# Shaping a nanobody against an archaeal PIN domain

A tyrosine on one of the target's helices gave this site its character, offering both an aromatic ring for packing and a hydroxyl for hydrogen bonding. Around it lay nonpolar isoleucines and positively charged lysine and arginine side chains. The target was a PIN domain-containing protein from Archaea, and the binder was a nanobody of 112 residues.

Target sequence: MSDNIFDSSAIINCIKAGKADKLLGQYTIELTKFEIGNYIWKRRSGLTEEECLKILRSILVLIESMNLLQVNFEEVMMIALKENITFYDASYLQAAIQYKLKLVTDDLKLYGVACKYVKSLRSLNL

Starting nanobody: EVQLVESGGGLVQAGGSLRLSCVASGIDLDSLALAWYRQPPGNERDWVATIVAGITDYADSVKGRFTVSRDNAKNTLYLQMNSLEPEDTATYYCWDFDRQIWGQGTLVTVSS

Predicted structure:
Amino acid sequence: MSDNIFDSSAIINCIKAGKADKLLGQYTIELTKFEIGNYIWKRRSGLTEEECLKILRSILVLIESMNLLQVNFEEVMMIALKENITFYDASYLQAAIQYKLKLVTDDLKLYGVACKYVKSLRSLNL
Amino acid sequence: EVQLVESGGGLVQAGGSLRLSCVASGIDLDSLALAWYRQPPGNERDWVATIVAGITDYADSVKGRFTVSRDNAKNTLYLQMNSLEPEDTATYYCWDFDRQIWGQGTLVTVSS
């Protein structure tokens, strides 16, 4: 099985689809923790603090089982400027390029840009 | 419109077992987190179990007796309840984190 880096959109959709096993031993970056934390926070209505923390703890266990890569921030900026994508999206792409990984993303703009550089997949196609 | 539908409740003797099911009407049961809650007669709704990405967590009162699981092929959330006790008597609800919705509930009655 080829080695993949996942952005937060693909991780969320894998979990939603019951395909979290596809993430084990694969790659992401630290930014994912913040993006998914904010996803939970946005959906906090009707939940207690402890309920939100339980969900967060489970997802952090999953993400920590993945391989967290570091990015080259100067190269991230160059990609973001060249392709007119956010610094956050460019971070996932830069890591994919640097570590010669396929990028799994469900963000259509990032998917389209990333295909110029690396093999890109949608979570549905795993 | 989406509804969660629980089933599998009923009357059971103490020490017995039941399996509850939860499905979403008309769509896949896809959510970052799915959970079971219960409301004992005359009491508040209590958390029972949560599943996130295959990782399960349980209330202390049900640990070792209850198992939450998700069948991806059937798009169904389950709660397997073993070694049932009279204090497990409640209406059981499934909950979908992403949609922020509850099911209508299924009644479980455990007799002595």
């Amino acid at each position: 099985m080829s080695d993949n880096i996942f952005d937060s959109s693909a991780i969320i959709n894998c979990i939603k689809a019951g395909k979290a096993d596809k993430l084990l031993g694969q790659y992401t970056i630290e930014l994912t923790k913040f993006e998914i934390g904010n996803y939970i926070w946005k959906r906090r209505s009707g939940l207690t603090e402890e309920e939100c923390l339980k969900i967060l703890r489970s997802i952090l266990v999953l993400i920590e089982s993945m391989n967290l890569l570091q990015v080259n921030f100067e190269e991230v900026m160059m990609i973001a400027l060249k392709e007119n994508i956010t610094f956050y999206d460019a971070s996932y792409l830069q890591a994919a390029i640097q570590y010669k990984l396929k990028l799994v993303t469900d963000d259509l703009k990032l998917y389209g840009v990333a295909c110029k550089y690396v093999k890109s997949l949608r979570s549905l196609n795993l | 419109e989406v509804q969660l539908v629980e089933s599998g409740g009923g009357l059971v003797q103490a020490g017995g077992s039941l399996r509850l099911s939860c499905v979403a009407s008309g769509i896949d049961l896809d959510s970052l987190a799915l959970a079971w809650y219960r409301q004992p007669p005359g009491n508040e709704r209590d958390w029972v179990a949560t599943i996130v990405a295959g990782i399960t967590d349980y209330a202390d009162s049900v640990k070792g007796r209850f198992t939450v699981s998700r069948d991806n092929a059937k798009n169904t959330l389950y709660l397997q309840m073993n070694s049932l006790e009279p204090e497990d008597t409640a209406t059981y609800y499934c909950w979908d984190f992403d949609r922020q919705i509850w099911g209508q509930g299924t009644l479980v009655t455990v007799s002595s």

All structures were computed, and the effect of each mutation on binding was likewise predicted rather than measured. Each design was made from the best one so far, called the working design, and compared with it. Residues are numbered sequentially along each chain, without an antibody numbering scheme, and CDR1, CDR2 and CDR3 are the nanobody's binding loops.

## 1. D57L

Asp57, in the binder's CDR2, only grazed target Lys54 before it was changed to leucine. The design ranked far worse than the starting nanobody, and no reliable binding arrangement emerged. So slight a contact hardly explained the result, although the aspartate may have offered a longer-range attraction to the lysine.

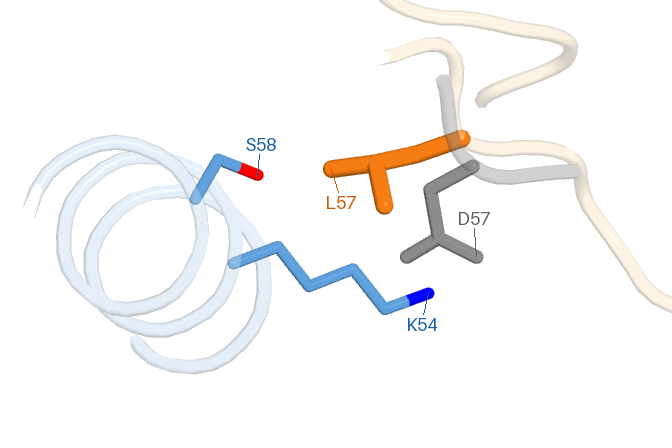
D57L near target Lys54 and Ser58, with the old side chain in gray, the new one in orange and target residues in blue. Each close-up shows one of several predicted models, with close polar atoms joined by dashes; the text counts only contacts that most of the models share.

## 2. L32I

In CDR1, binder Leu32 rested against target Ile15, Tyr39 and Ile59. Exchanging it for its isomer isoleucine was predicted to be harmless but no real improvement, so leucine stayed. Ile32 traded target Ile59 for Lys16, and binder Phe97 lost contact with target Tyr39. This nonpolar patch apparently accepted either shape at the same volume.

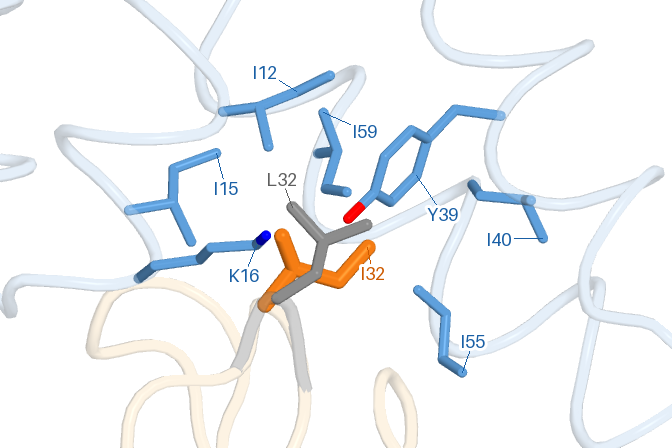
L32I among target Ile15, Lys16, Tyr39 and Ile59.

## 3. S31I

The neighboring binder residue, Ser31, lightly brushed target Ile15 and Lys16. With isoleucine in its place, the design scored far below the working design and could not be placed on the target with confidence. A bulky, branched side chain may have been hard to accommodate in this part of CDR1.

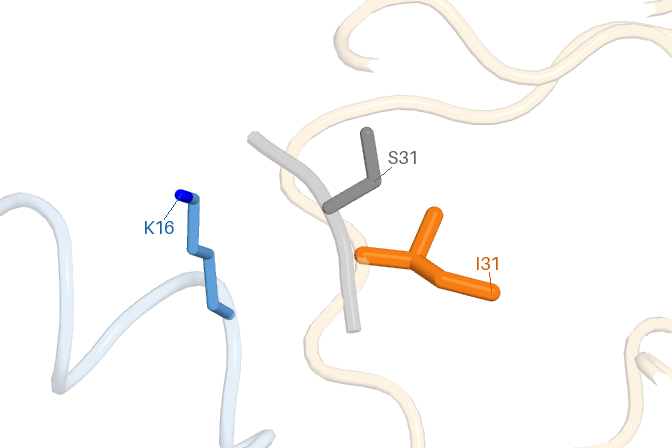
S31I beside target Lys16.

## 4. S31P

Proline was next substituted for binder Ser31, at the fringe of target Ile15 and Lys16. This mutation was predicted to be very harmful, leaving the nanobody's position uncertain. Proline restricts the backbone and lacks an amide hydrogen, and either property could have altered the loop's shape.

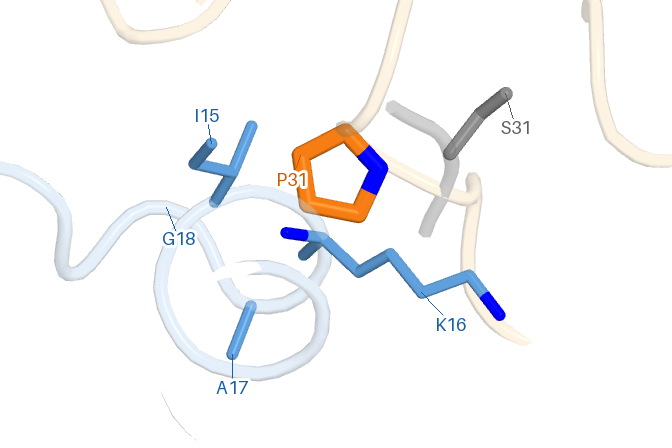
S31P laid onto the earlier design's pose, near target Ile15, Lys16, Ala17 and Gly18.

## 5. F97P

Phe97, in the binder's CDR3, nestled among target Tyr39, Ile40, Arg43, Leu47 and Ile55. The proline version ranked far worse and gave no dependable model of the complex. Its small ring probably could not cover the surface that phenylalanine had occupied, and it may also have bent the loop.

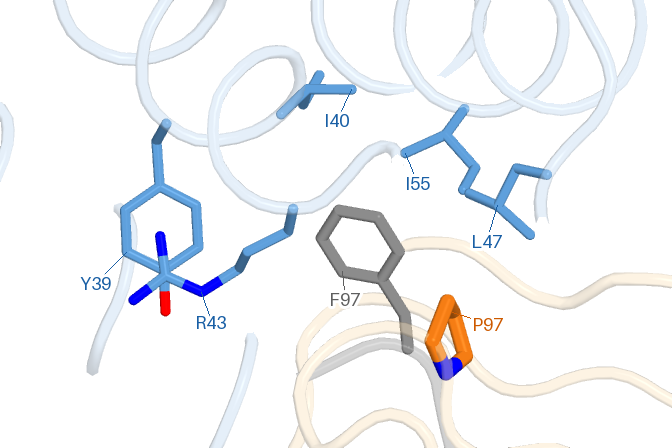
F97P superimposed on the earlier design's pose, with target Tyr39, Ile40, Arg43, Leu47 and Ile55.

## 6. V52T

Binder Val52 in CDR2, which touched target Ile55, Ser58 and Ile59, became threonine. The result scored above the working design and replaced it, so V52T was carried forward. Thr52 kept its contacts with target Ser58 and Ile59 but no longer touched target Ile55.

Threonine has nearly the shape of valine, with a hydroxyl in place of one methyl group. That mixed character plausibly suited a spot between a serine and an isoleucine, although no new hydrogen bond appeared to confirm the idea.

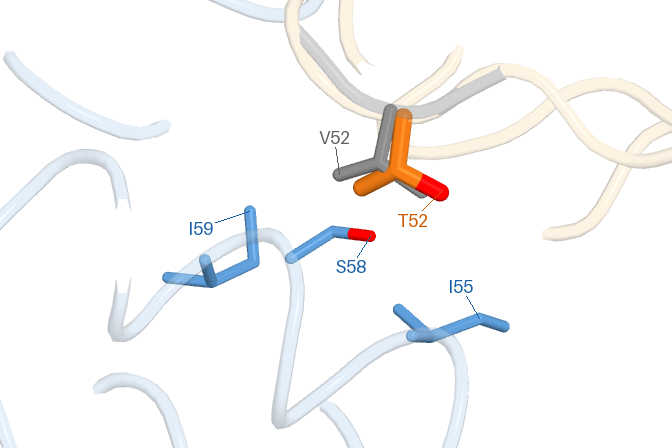
V52T facing target Ile55, Ser58 and Ile59.

## 7. F97I

Isoleucine took the place of binder Phe97, whose ring lay against target Tyr39, Ile40, Arg43, Leu47 and Ile55. The design scored far below the working design, with no convincing placement on the target. Hydrophobicity alone seemed insufficient here, since isoleucine is shorter than phenylalanine and has no flat face.

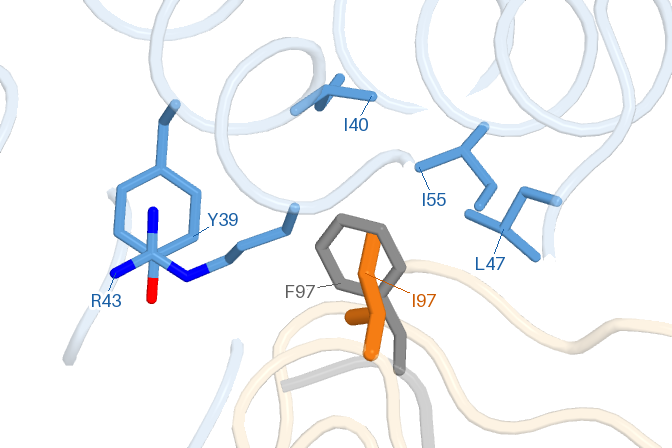
F97I amid target Tyr39, Ile40, Arg43, Leu47 and Ile55.

## 8. L32G

Mutating binder Leu32 to glycine removed the side chain that met target Ile15, Tyr39 and Ile59. The change was predicted to be severely harmful, and the binding geometry became unclear. Unlike isoleucine, glycine offered nothing to cover this nonpolar patch, and it probably loosened CDR1 as well.

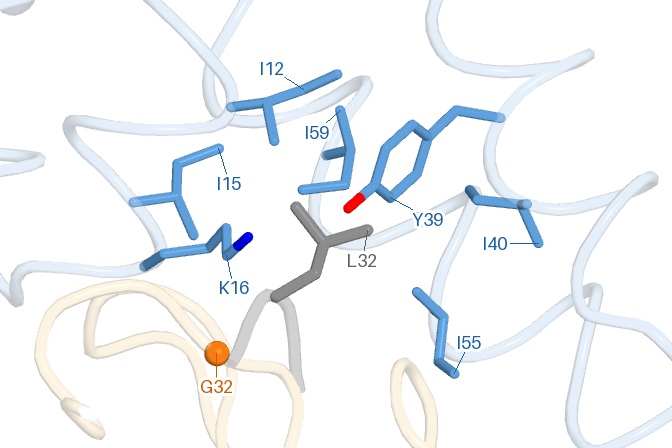
L32G laid onto the earlier design's pose, among target residues including Ile15, Tyr39 and Ile59.

## 9. T52I

Binder Thr52, seated against target Ser58 and Ile59, was changed to isoleucine. This ranked worse than the working design. Ile52 regained the contact with target Ile55, but the binder's own Ile55 parted from target Val61, and framework Asn72 lost its hydrogen bond to the backbone of target Gly18. The larger side chain may have nudged the nanobody aside, gaining a local contact at the expense of others.

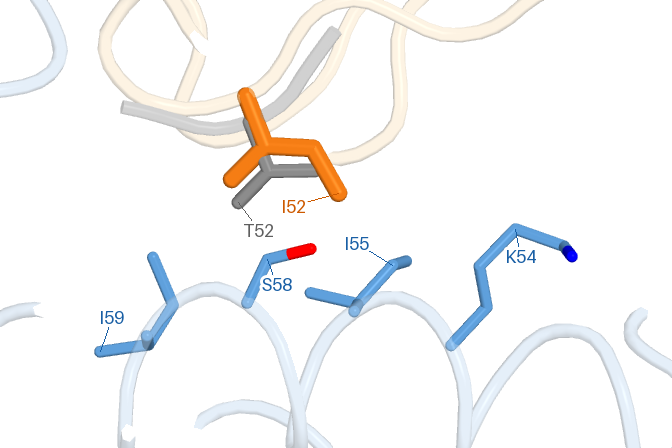
T52I alongside target Lys54, Ile55, Ser58 and Ile59.

## 10. D30Y

Asp30 in the binder's CDR1 leaned on target Lys16. Its mutation to tyrosine was predicted to be helpful, and the working design now carried both D30Y and V52T.

Tyr30 lay against target Lys16 and Ala17 and formed a hydrogen bond to target Asn13. Next door, binder Ser31 gained a backbone-to-backbone hydrogen bond with target Lys16. The aspartate had made no salt bridge to that lysine, so its charge was perhaps cheap to give up, while the ring's breadth and reach likely helped seat the loop.

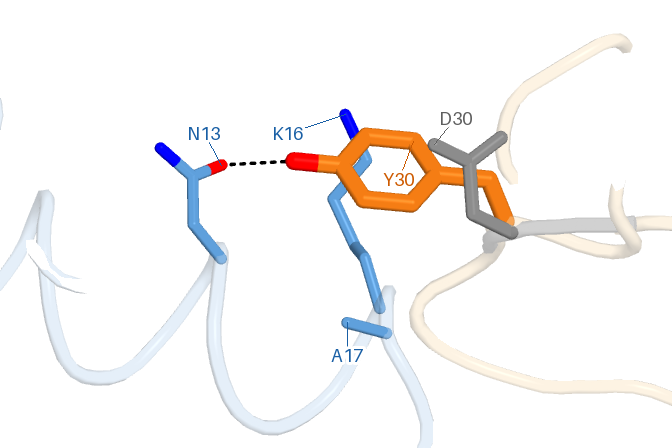
D30Y next to target Asn13, Lys16 and Ala17.

## 11. S31Y

Binder Ser31, now hydrogen-bonded through its backbone to target Lys16, was replaced by tyrosine. The design ranked far worse. That backbone bond survived, but binder Tyr30 lost its hydrogen bond to target Asn13, and binder Asn72 no longer rested on target Gly18. The large ring probably disturbed the seating of the surrounding loop.

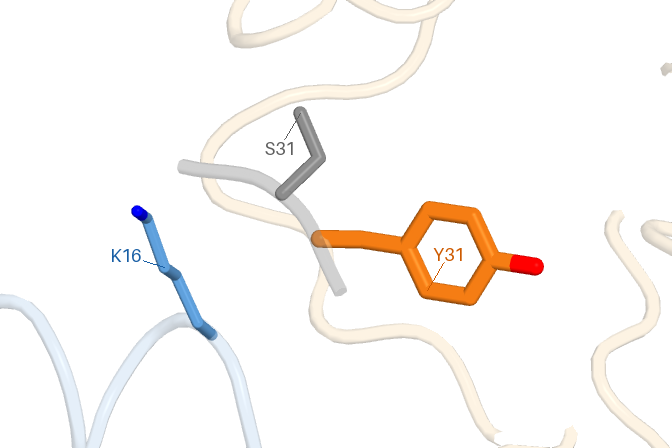
S31Y with target Lys16.

## 12. S31Q

Another mutation of binder Ser31, the backbone partner of target Lys16, introduced the polar and flexible glutamine. It scored far below the working design, and no trustworthy complex was predicted. Isoleucine, proline, tyrosine and glutamine differ widely in chemistry but are all larger than serine, which suggested that small size mattered here.

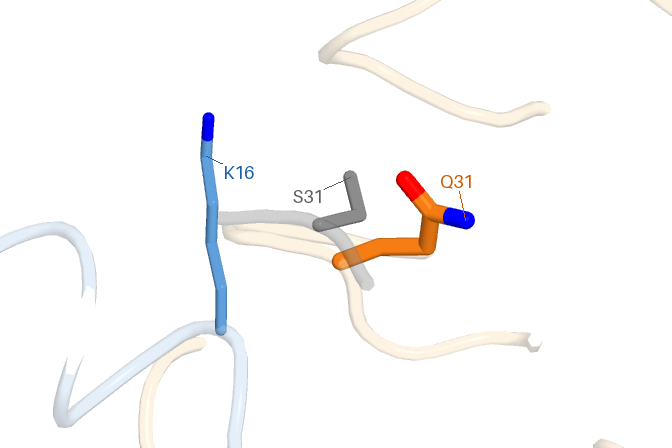
S31Q close to target Lys16.

## 13. I55T

The binder's Ile55, in CDR2, spanned target Ser58 and Val61. Threonine at this position was predicted to be very harmful. Thr55 still touched the serine but no longer reached the valine, so the likely cost was lost hydrophobic contact. The same amino acid that had helped at binder position 52 thus fared poorly a short way along the loop.

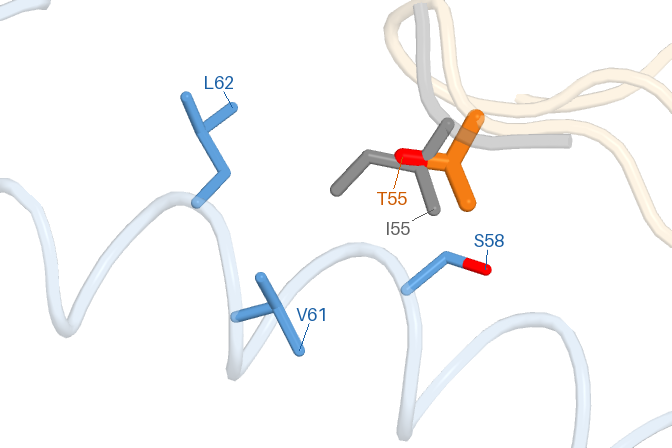
I55T opposite target Ser58, Val61 and Leu62.

## 14. Q100L

Gln100 in the binder's CDR3 made a hydrogen bond to the backbone of target Arg43. With leucine there, the design ranked worse. Leu100 found a contact with target Leu47, but its side chain could not form hydrogen bonds. The added nonpolar contact apparently did not repay the loss of the polar one.

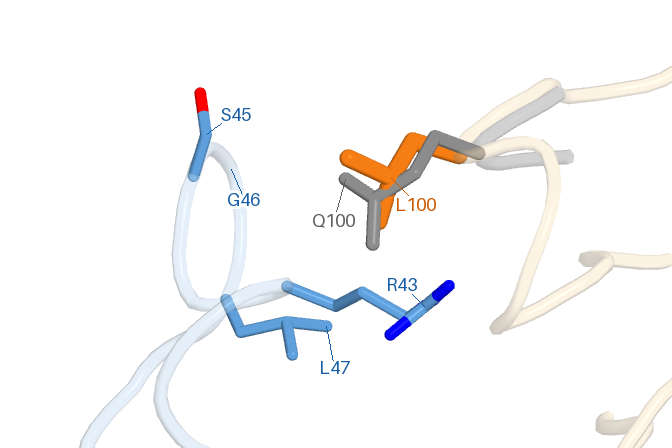
Q100L near target Arg43, Ser45, Gly46 and Leu47.

## 15. A53Y

Binder Ala53 in CDR2, which sat against target Ile15, was mutated to tyrosine. The design scored far below the working design. Tyr53 touched target Ala20 and Leu62 instead of Ile15. Meanwhile, the hydrogen bonds from binder Tyr30 and Ser31 to target Asn13 and Lys16 disappeared, as did the packing of binder Asn72 against target Gly18. A ring in a space suited to a methyl group may have levered CDR1 away.

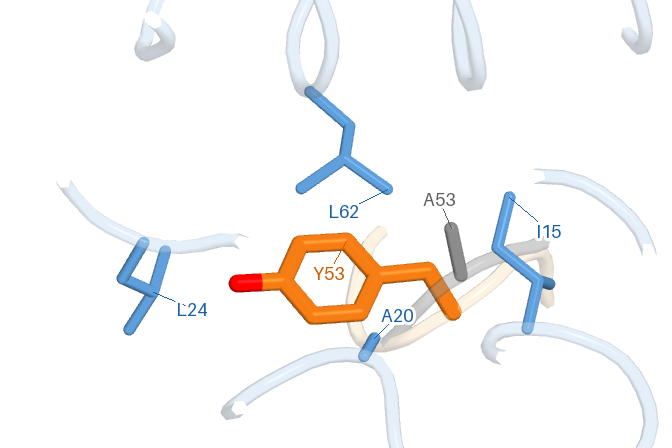
A53Y among target Ile15, Ala20, Leu24 and Leu62.

## 16. Y30N

Asparagine replaced binder Tyr30, which had bonded to target Asn13 and covered Lys16 and Ala17. The mutation was predicted to be harmful. Asn30 touched only the lysine, just as the original aspartate had. Although asparagine can form hydrogen bonds, it seemed to lack the length and surface that made tyrosine useful.

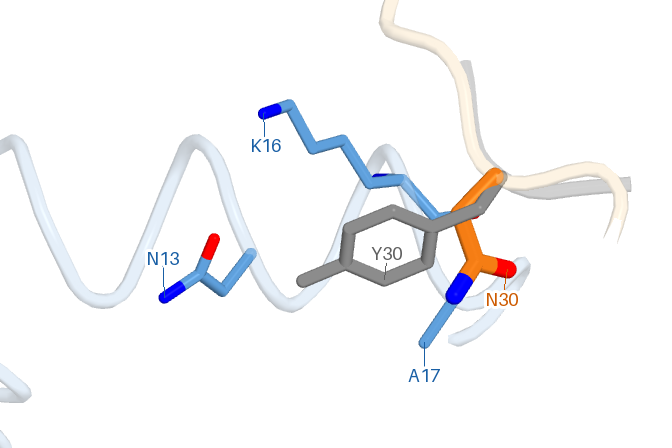
Y30N beside target Asn13, Lys16 and Ala17.

## 17. T52N

Binder Thr52, in contact with target Ser58 and Ile59, was exchanged for asparagine. This design ranked far worse. Asn52 met target Ile55 and Ser58 but lost Ile59. Binder Ser31 also lost its backbone bond to target Lys16, and binder Asn72 its packing against target Gly18. Taken with valine and isoleucine, the result suggested that the position favored polarity only within a compact, branched shape.

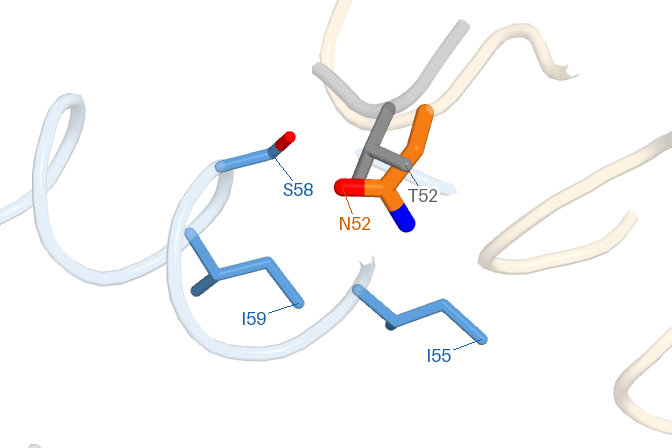
T52N facing target Ile55, Ser58 and Ile59.

## 18. F97L

Leucine was substituted for binder Phe97 in its niche among target Tyr39, Ile40, Arg43, Leu47 and Ile55. The change was predicted to be strongly harmful. Of those partners, Leu97 retained only Arg43 and Ile55, and a new contact between binder Asp57 and target Lys54 did not compensate. As with proline and isoleucine, a smaller aliphatic side chain seemed unable to span the space filled by the aromatic ring.

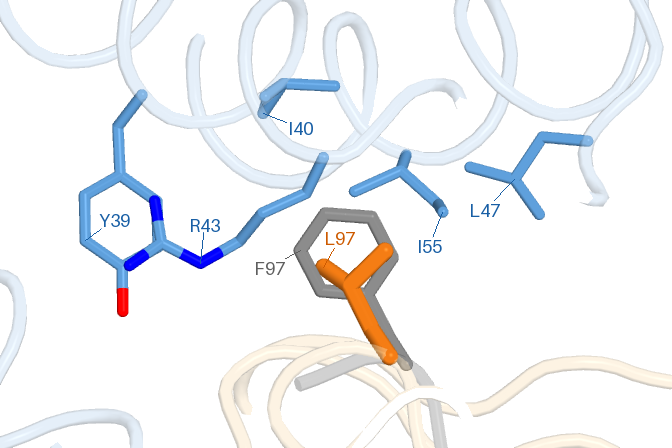
F97L surrounded by target Tyr39, Ile40, Arg43, Leu47 and Ile55.

## 19. D98Y

Asp98 in the binder's CDR3 lay against target Lys16, formed salt bridges with that lysine and target Arg43, and made a hydrogen bond to target Tyr39. The tyrosine mutant scored far below the working design and had no well-defined position on the target. A bulky, neutral ring could not replace the salt bridges, and their loss was the likeliest cause.

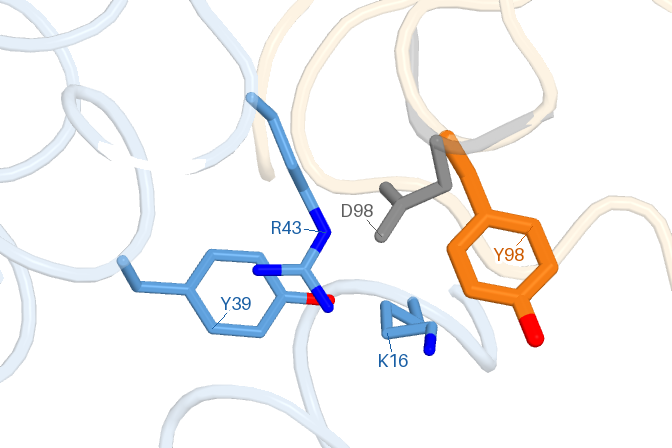
D98Y overlaid on the earlier design's pose, with target Lys16, Tyr39 and Arg43.

## The resulting nanobody

The best design overall was design 10, carrying V52T and D30Y. It ranked far better than the starting nanobody, and its interface was predicted with moderate confidence.

Final sequence: EVQLVESGGGLVQAGGSLRLSCVASGIDLYSLALAWYRQPPGNERDWVATITAGITDYADSVKGRFTVSRDNAKNTLYLQMNSLEPEDTATYYCWDFDRQIWGQGTLVTVSS

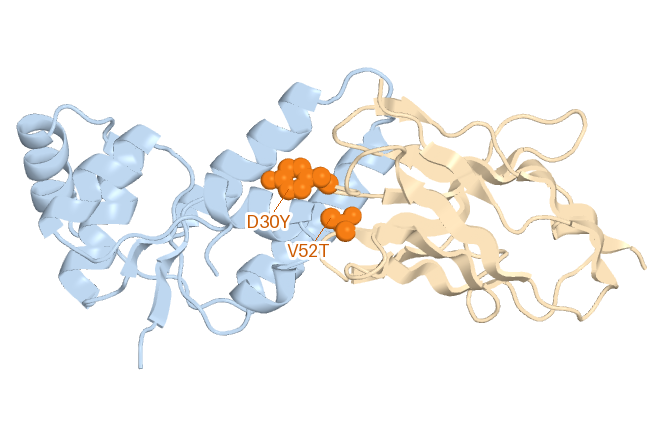
The whole final complex, with the target in pale blue, the binder in pale orange and the side chains introduced by D30Y and V52T as orange spheres.

## What the predictions favored

The predictions favored a well-filled hydrophobic center. This meant phenylalanine at binder position 97, against target Tyr39 and its neighbors, and a leucine-sized aliphatic residue at binder position 32, against target Ile15 and Tyr39. In CDR2, binder Ile55 extended the nonpolar contact to target Val61.

Around that center, the preferred binder residues were polar and closely matched to their partners. Asp98 paired with target Lys16 and Arg43, Gln100 bonded to that arginine's backbone, and Tyr30 reached target Asn13 while covering Lys16 and Ala17. Compact threonine did best at binder position 52. The framework added hydrogen bonds through Tyr37, Arg70 and Asn72, although no mutation tested their importance.

The predictions argued against enlarging binder Ser31, Thr52 or Ala53, shrinking binder Tyr30, Leu32, Ile55 or Phe97, and placing bulky neutral residues at binder Asp57 or Asp98. They favored added bulk only where it gained contacts while leaving the rest of the interface in place.